Mutations in a minibinder against UPF0235 protein COA52_14510

The target was UPF0235 protein COA52_14510 from Alphaproteobacteria, possibly a single domain of it. Its site spanned two helical regions, their adjoining loops and the end of a strand. All structures and outcomes here were computed, and none was tested by experiment.

Target sequence: MAADDHSDLRLFIGDSRAFNLRVTPNASANKIKLDNGSGRVSTPNSPGDSSGKPDDEKILRIYVTCAPEDGKANKAVIKLLAKALGVPKSGLQVIRGHKSRTKTIAFL

Starting binder, a helical chain of 90 residues: DFLEILKINRKIVADMLDDFEKGGKKASPKNIRFLKILLSNLDRLIPKLSKASSPKKYKKFLKENWDDEKDFAKSLKSQQAIIKSIKEEQ

Computed backbone of the complex, before any changes:
Amino acid sequence: MAADDHSDLRLFIGDSRAFNLRVTPNASANKIKLDNGSGRVSTPNSPGDSSGKPDDEKILRIYVTCAPEDGKANKAVIKLLAKALGVPKSGLQVIRGHKSRTKTIAFL
Amino acid sequence: DFLEILKINRKIVADMLDDFEKGGKKASPKNIRFLKILLSNLDRLIPKLSKASSPKKYKKFLKENWDDEKDFAKSLKSQQAIIKSIKEEQ
């Protein structure tokens, strides 16, 4: 497989030791996709709009195979991130967006 | 043995943080923040694993932090890769 070296994931962590992500449930495989770290050049650029931040705030995209019922997706997301970041599951928690596809994960 | 890997990673992370903070070297704030997160996790995990002397305690440790040994090993490889990446950025 092309290198899924996730060593750059830490670049998405904000000052509050948390990061935002977009979850797609019912995917064909569990995976993490990073926005282009050198900028958002490959992002299909539909600027959000009313929150209108033209900045480079990035959101990780995470795909999980489980159904979208909350709890299942949250557990799958935590497990995938823990493995990729080299931290224990017990060191991560969902702090916002428990029932939303846009979630905020924090380190404990 | 996993415990020794955790201890090695802890020493590397601690030494790197000491070099960055006390040596006056410049380092990315995001990298320093992540190293502190790693150190905190390692300081919590090492005594728990060291005390998991029975199969029951070990299985509980794995379940709370990873699902099984395979996930544990992969997580440690990711941790080592991240540490190496940060080190190379100096």

In this first baseline, binder helix 2 ran past target R10 to R17 and on to P88. Helix 3 and the following loop met target K79 and P88 to S90, while helix 4 crossed A82 to G86 and reached R10.

It would seem that the first mutant, K30I in helix 2, left predicted affinity where it was. The lysine had hydrogen-bonded to the backbone of target L11 and I13, whereas isoleucine lay against R10 and L11. Nonpolar contact, with a new bond from binder R33 to target I13, may have offset the loss. The baseline stayed.

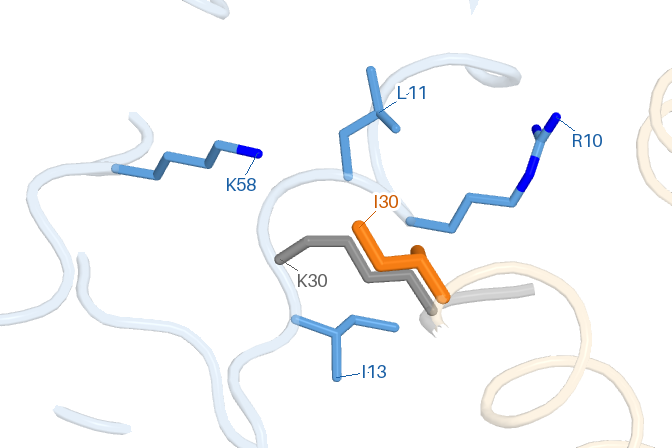
K30I near target R10, L11, I13 and K58, with the old side chain gray, the new one orange and target residues blue. The close-ups each come from a single predicted structure, whose polar contacts are dashed; the text follows the consensus of the predictions, so the two can differ.

With E64G in helix 3 and I82L in helix 4, the binder was predicted to bind less readily. Position 64 only grazed target K89 and S90 either way, and leucine kept the contact with target L85. Helix 2 lost contacts with target R17 and F107. Glycine may have loosened its helix, or leucine fitted less well, and neither was kept.

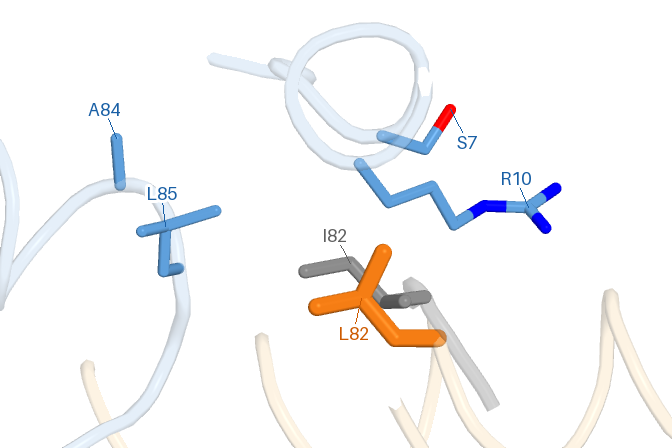
I82L with target S7, R10, A84 and L85.

I86F, in helix 4, weakened predicted affinity and was dropped. The ring still rested against target R10, but binder R33 lost its salt bridge to target D15, and binder K30 shifted toward G14 and D15. The extra bulk may have disturbed how helix 2 sat.

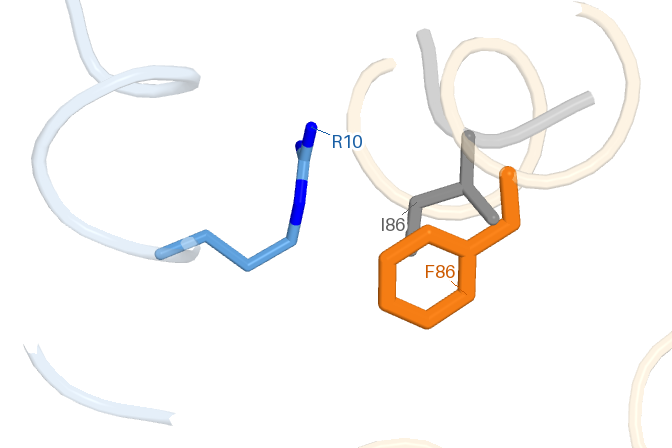
I86F beside target R10.

S75Q, also in helix 4, left predicted affinity far lower. Serine had hydrogen-bonded to the backbone of target A82. Glutamine bonded to that of K83 instead, and binder F34 lost touch with target I13 and F107. A long polar side chain seemed ill suited here, and serine stayed.

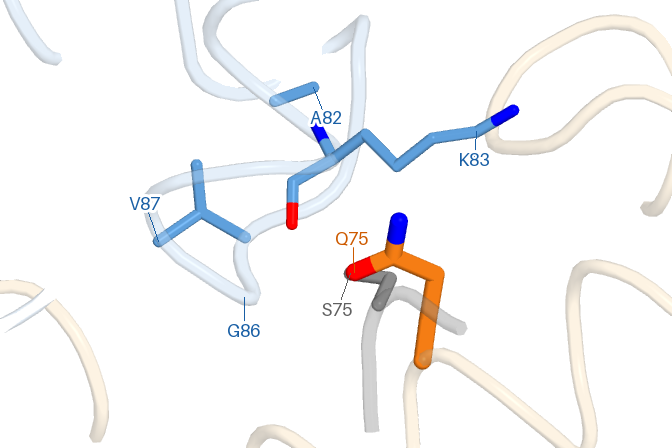
S75Q with target A82, K83, G86 and V87.

The mutant carrying D67L, in the loop after helix 3, and K74W, in helix 4, was predicted to bind far less readily and was discarded. It could not be placed reliably on the target. D67 had formed salt bridges with target K79 and K89, and K74 had lain along K83. Removing an acid from between lysines was a plausible cause, though the bulky tryptophan could also have contributed.

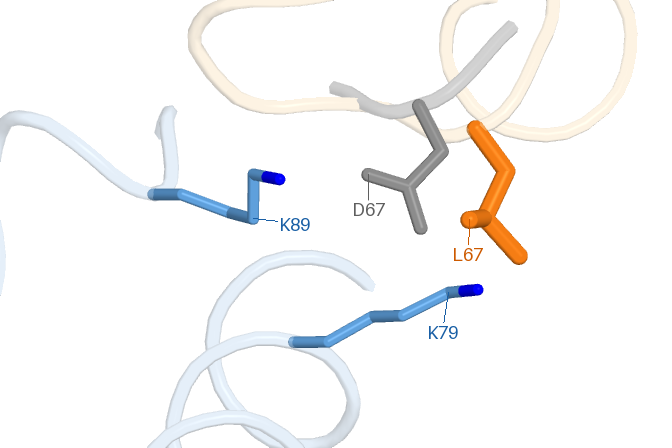
D67L overlaid on the earlier design's pose, with target K79 and K89.

I82W sharply weakened predicted affinity and was not kept. Isoleucine had sat against target L85, while the mutant's placement was uncertain. The large indole probably did not fit this hydrophobic spot.

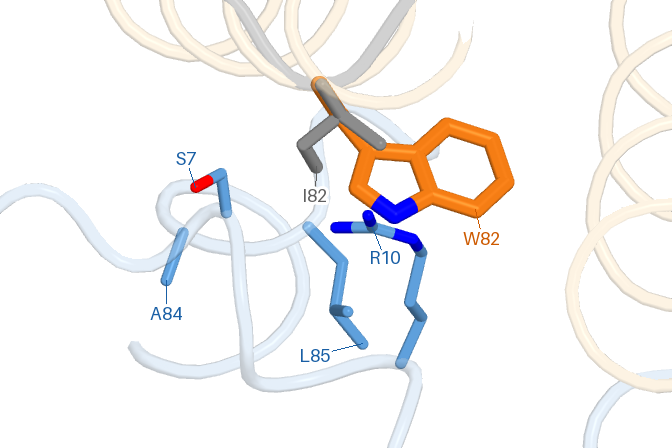
I82W overlaid on the earlier design's pose, with target S7, R10, A84 and L85.

D71E, in helix 4, appeared to leave computed affinity unchanged. The longer acid lost the salt bridge to target K83 and only brushed it, while binder R33 gained a bond to the backbone of target I13. Keeping the negative charge near the lysines may have been enough. D71 remained.

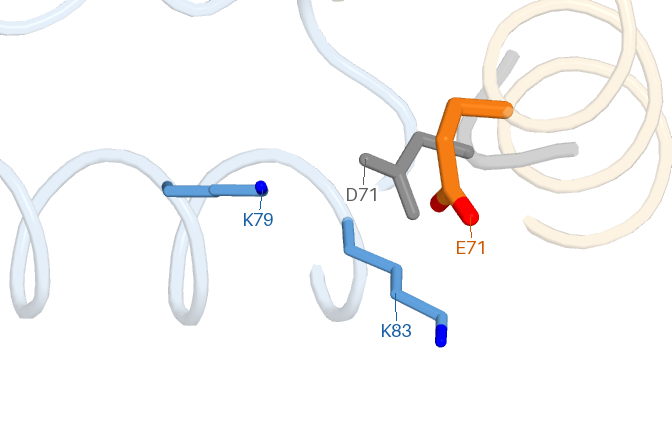
D71E with target K79 and K83.

With S75A, the binder was predicted to bind more readily. Alanine gave up the hydrogen bond to target A82 and made only faint contact with A82, K83 and G86. Elsewhere, binder W66 bonded to the backbone of target V87, and binder R33 and I37 engaged I13. Removing the hydroxyl may have let the surfaces settle together. This became the baseline.

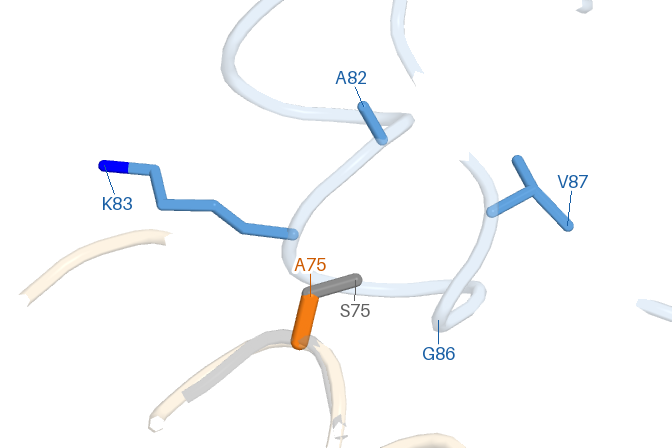
S75A with target A82, K83, G86 and V87.

F34M in helix 2, W66Y in helix 3 and A75I together improved predicted affinity. Isoleucine nestled against target A82, K83, G86 and V87, filling space that alanine had hardly reached. Methionine kept target R10 but lost I13 and L85, and tyrosine kept P88 but lost V87. Binder R33 also lost its salt bridge to target D15. The fuller contact at 75 was an appealing explanation, but it was not isolated. All three mutations entered the baseline.

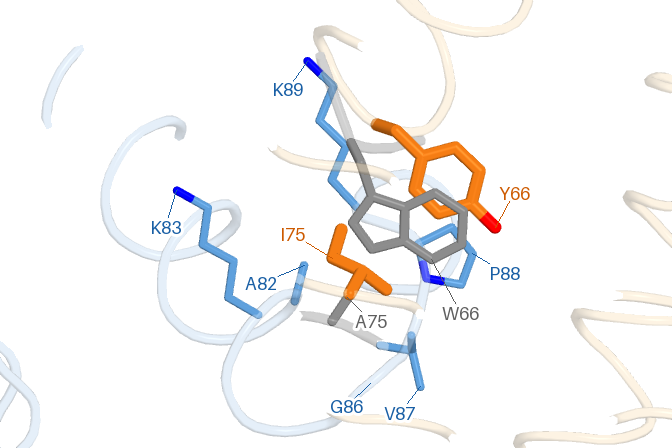
A75I and W66Y with target A82, K83, G86, V87, P88 and K89.

N65Q, in helix 3, left predicted affinity far lower and was dropped. Asparagine had hydrogen-bonded to target S90, and its backbone had paired with that of target K89. The mutant had no dependable placement, suggesting that even one extra methylene upset this close polar fit.

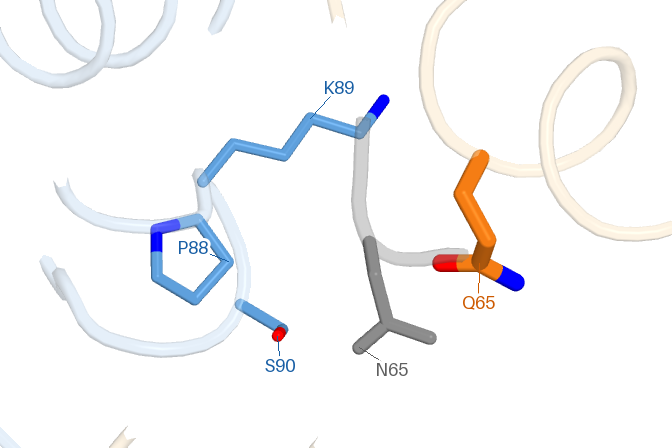
N65Q overlaid on the earlier design's pose, with target P88, K89 and S90.

With K30I and R33D in helix 2, the binder was expected to bind far less readily, and the baseline stood. K30 had touched target L11 and G14, and R33 had lain against D15 and the like-charged R17. The new contacts could not be trusted. Since K30I had been tolerated on the starting binder, suspicion fell on the aspartate, which target D15 could repel.

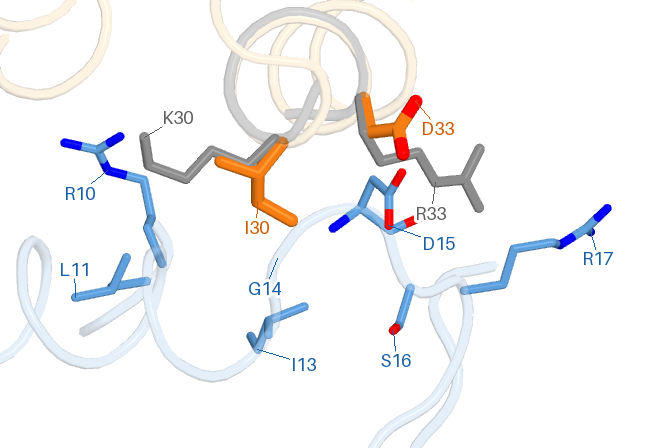
K30I and R33D overlaid on the earlier design's pose, with target R10, L11 and I13 to R17.

N31T, N41F and R44K, all in helix 2, together weakened predicted affinity. Phenylalanine spread from target P88 onto V87, G91, F107 and L108. However, threonine lost the hydrogen bond to target R10, and lysine traded the bond to S90 for one to the L108 backbone. Binder K63 also lost its backbone bond to target K89. The added surface apparently did not repay the polar losses, and none was carried forward.

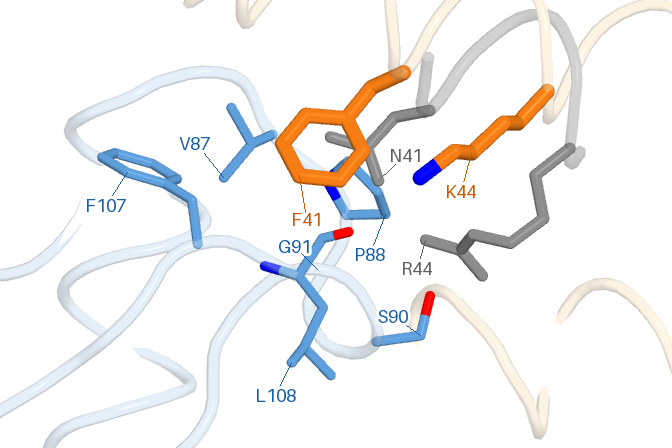
N41F and R44K with target V87, P88, S90, G91, F107 and L108.

K30R with the reversion M34F seemed to leave computed affinity where it was. Arginine bonded to the backbone of target L11, and phenylalanine reached L85 and F107 as well as R10. Binder R44 and K63 lost contacts with target L108 and K89, respectively, perhaps cancelling the gains. The baseline was unchanged.

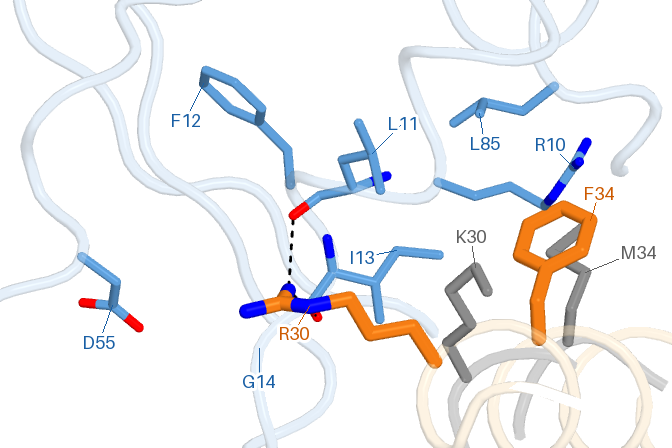
K30R and M34F with target R10 to G14, D55 and L85.

With K30A and R33N, the binder was predicted to bind more readily. Alanine preserved the contacts with target L11 and G14. Asparagine hydrogen-bonded to the backbone of target G14 and S16, still touched D15, and removed the positive charge beside R17. A neutral amide plausibly suited a loop bearing both charges, although the mutations were not separated. Both joined the baseline.

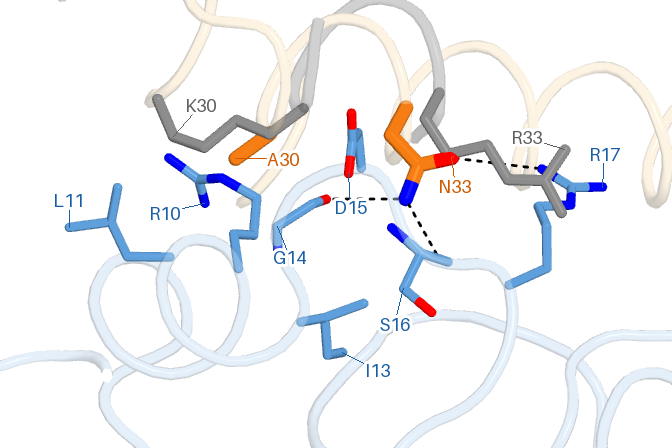
R33N and K30A with target R10, L11 and I13 to R17.

D71A and E89D, both in helix 4, greatly weakened predicted affinity and were discarded. D71 had formed salt bridges with target K79 and K83, and binder E89 with target R10. How the mutant would sit was unclear. Unlike the earlier glutamate, alanine removed the charge at 71, and the shorter acid at 89 may have fallen short of R10.

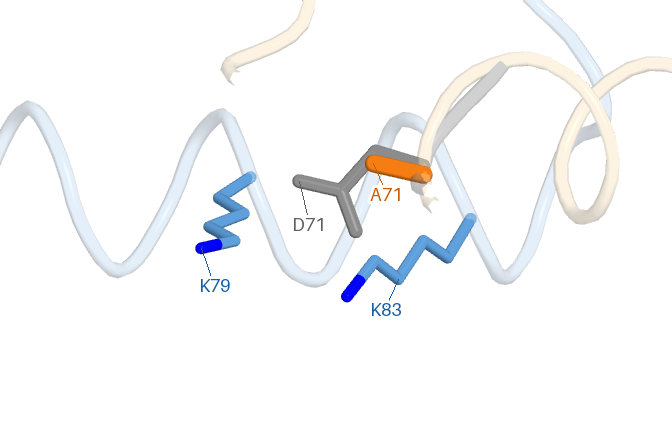
D71A overlaid on the earlier design's pose, with target K79 and K83.

A30L, I75E and E89K together left predicted affinity far lower, and none was kept. Leucine retained target L11 and G14, but glutamate only skimmed G86 and V87, losing A82 and K83. The binder's new lysine made no lasting contact where E89 had paired with target R10. Binder N31 and S78 also lost their hydrogen bonds to target R10 and K83. Charge in a nonpolar patch and charge reversal near an arginine were both plausible causes.

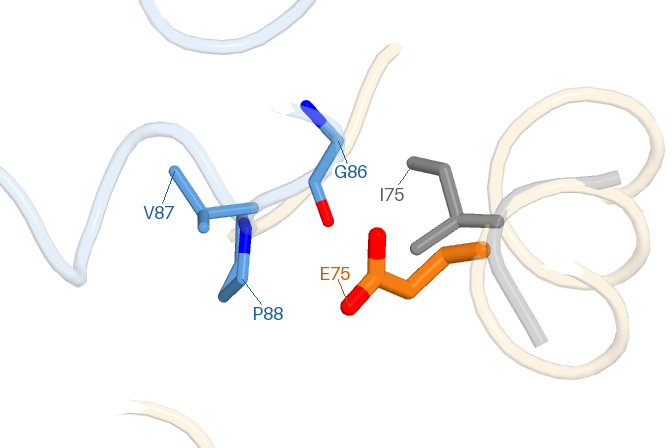
I75E with the old binder overlaid on the new pose, showing target G86, V87 and P88.

The best design carried K30A, R33N, F34M, W66Y and S75I. It was predicted to bind far better than the starting binder, with a confidently modelled interface.

Final sequence: DFLEILKINRKIVADMLDDFEKGGKKASPANINMLKILLSNLDRLIPKLSKASSPKKYKKFLKENYDDEKDFAKILKSQQAIIKSIKEEQ

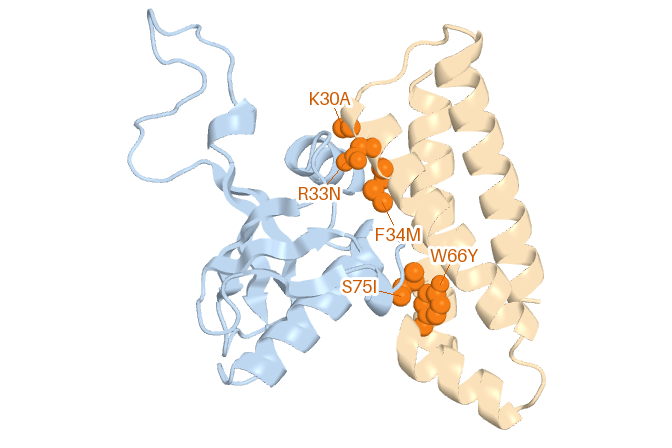
The final complex, with the target pale blue, the binder pale orange and side chains that differ from the start as orange spheres.

Overall, the predictions favored a nonpolar center. Binder I75 covered target A82, K83, G86 and V87, while M34 and I82 met L85, and L45 and Y66 met P88. Alanine at 75 beat serine, and isoleucine belonged to the best design, whereas mutants with glutamine or glutamate there fared poorly. Positions 82 and 86 favored isoleucine over large aromatic rings.

Around that center, the predictions favored acids at binder 67, 71 and 89, facing target K79, K83, K89 and R10, though these were only ever removed alongside other mutations. They also favored short neutral amides: binder N65 at target K89 and S90, N33 along the G14 to S16 backbone, and probably N31 at R10. Position 30 accepted varied side chains. The changes to avoid were lengthening N65, stripping the acids and, more tentatively, placing a negative charge beside target D15.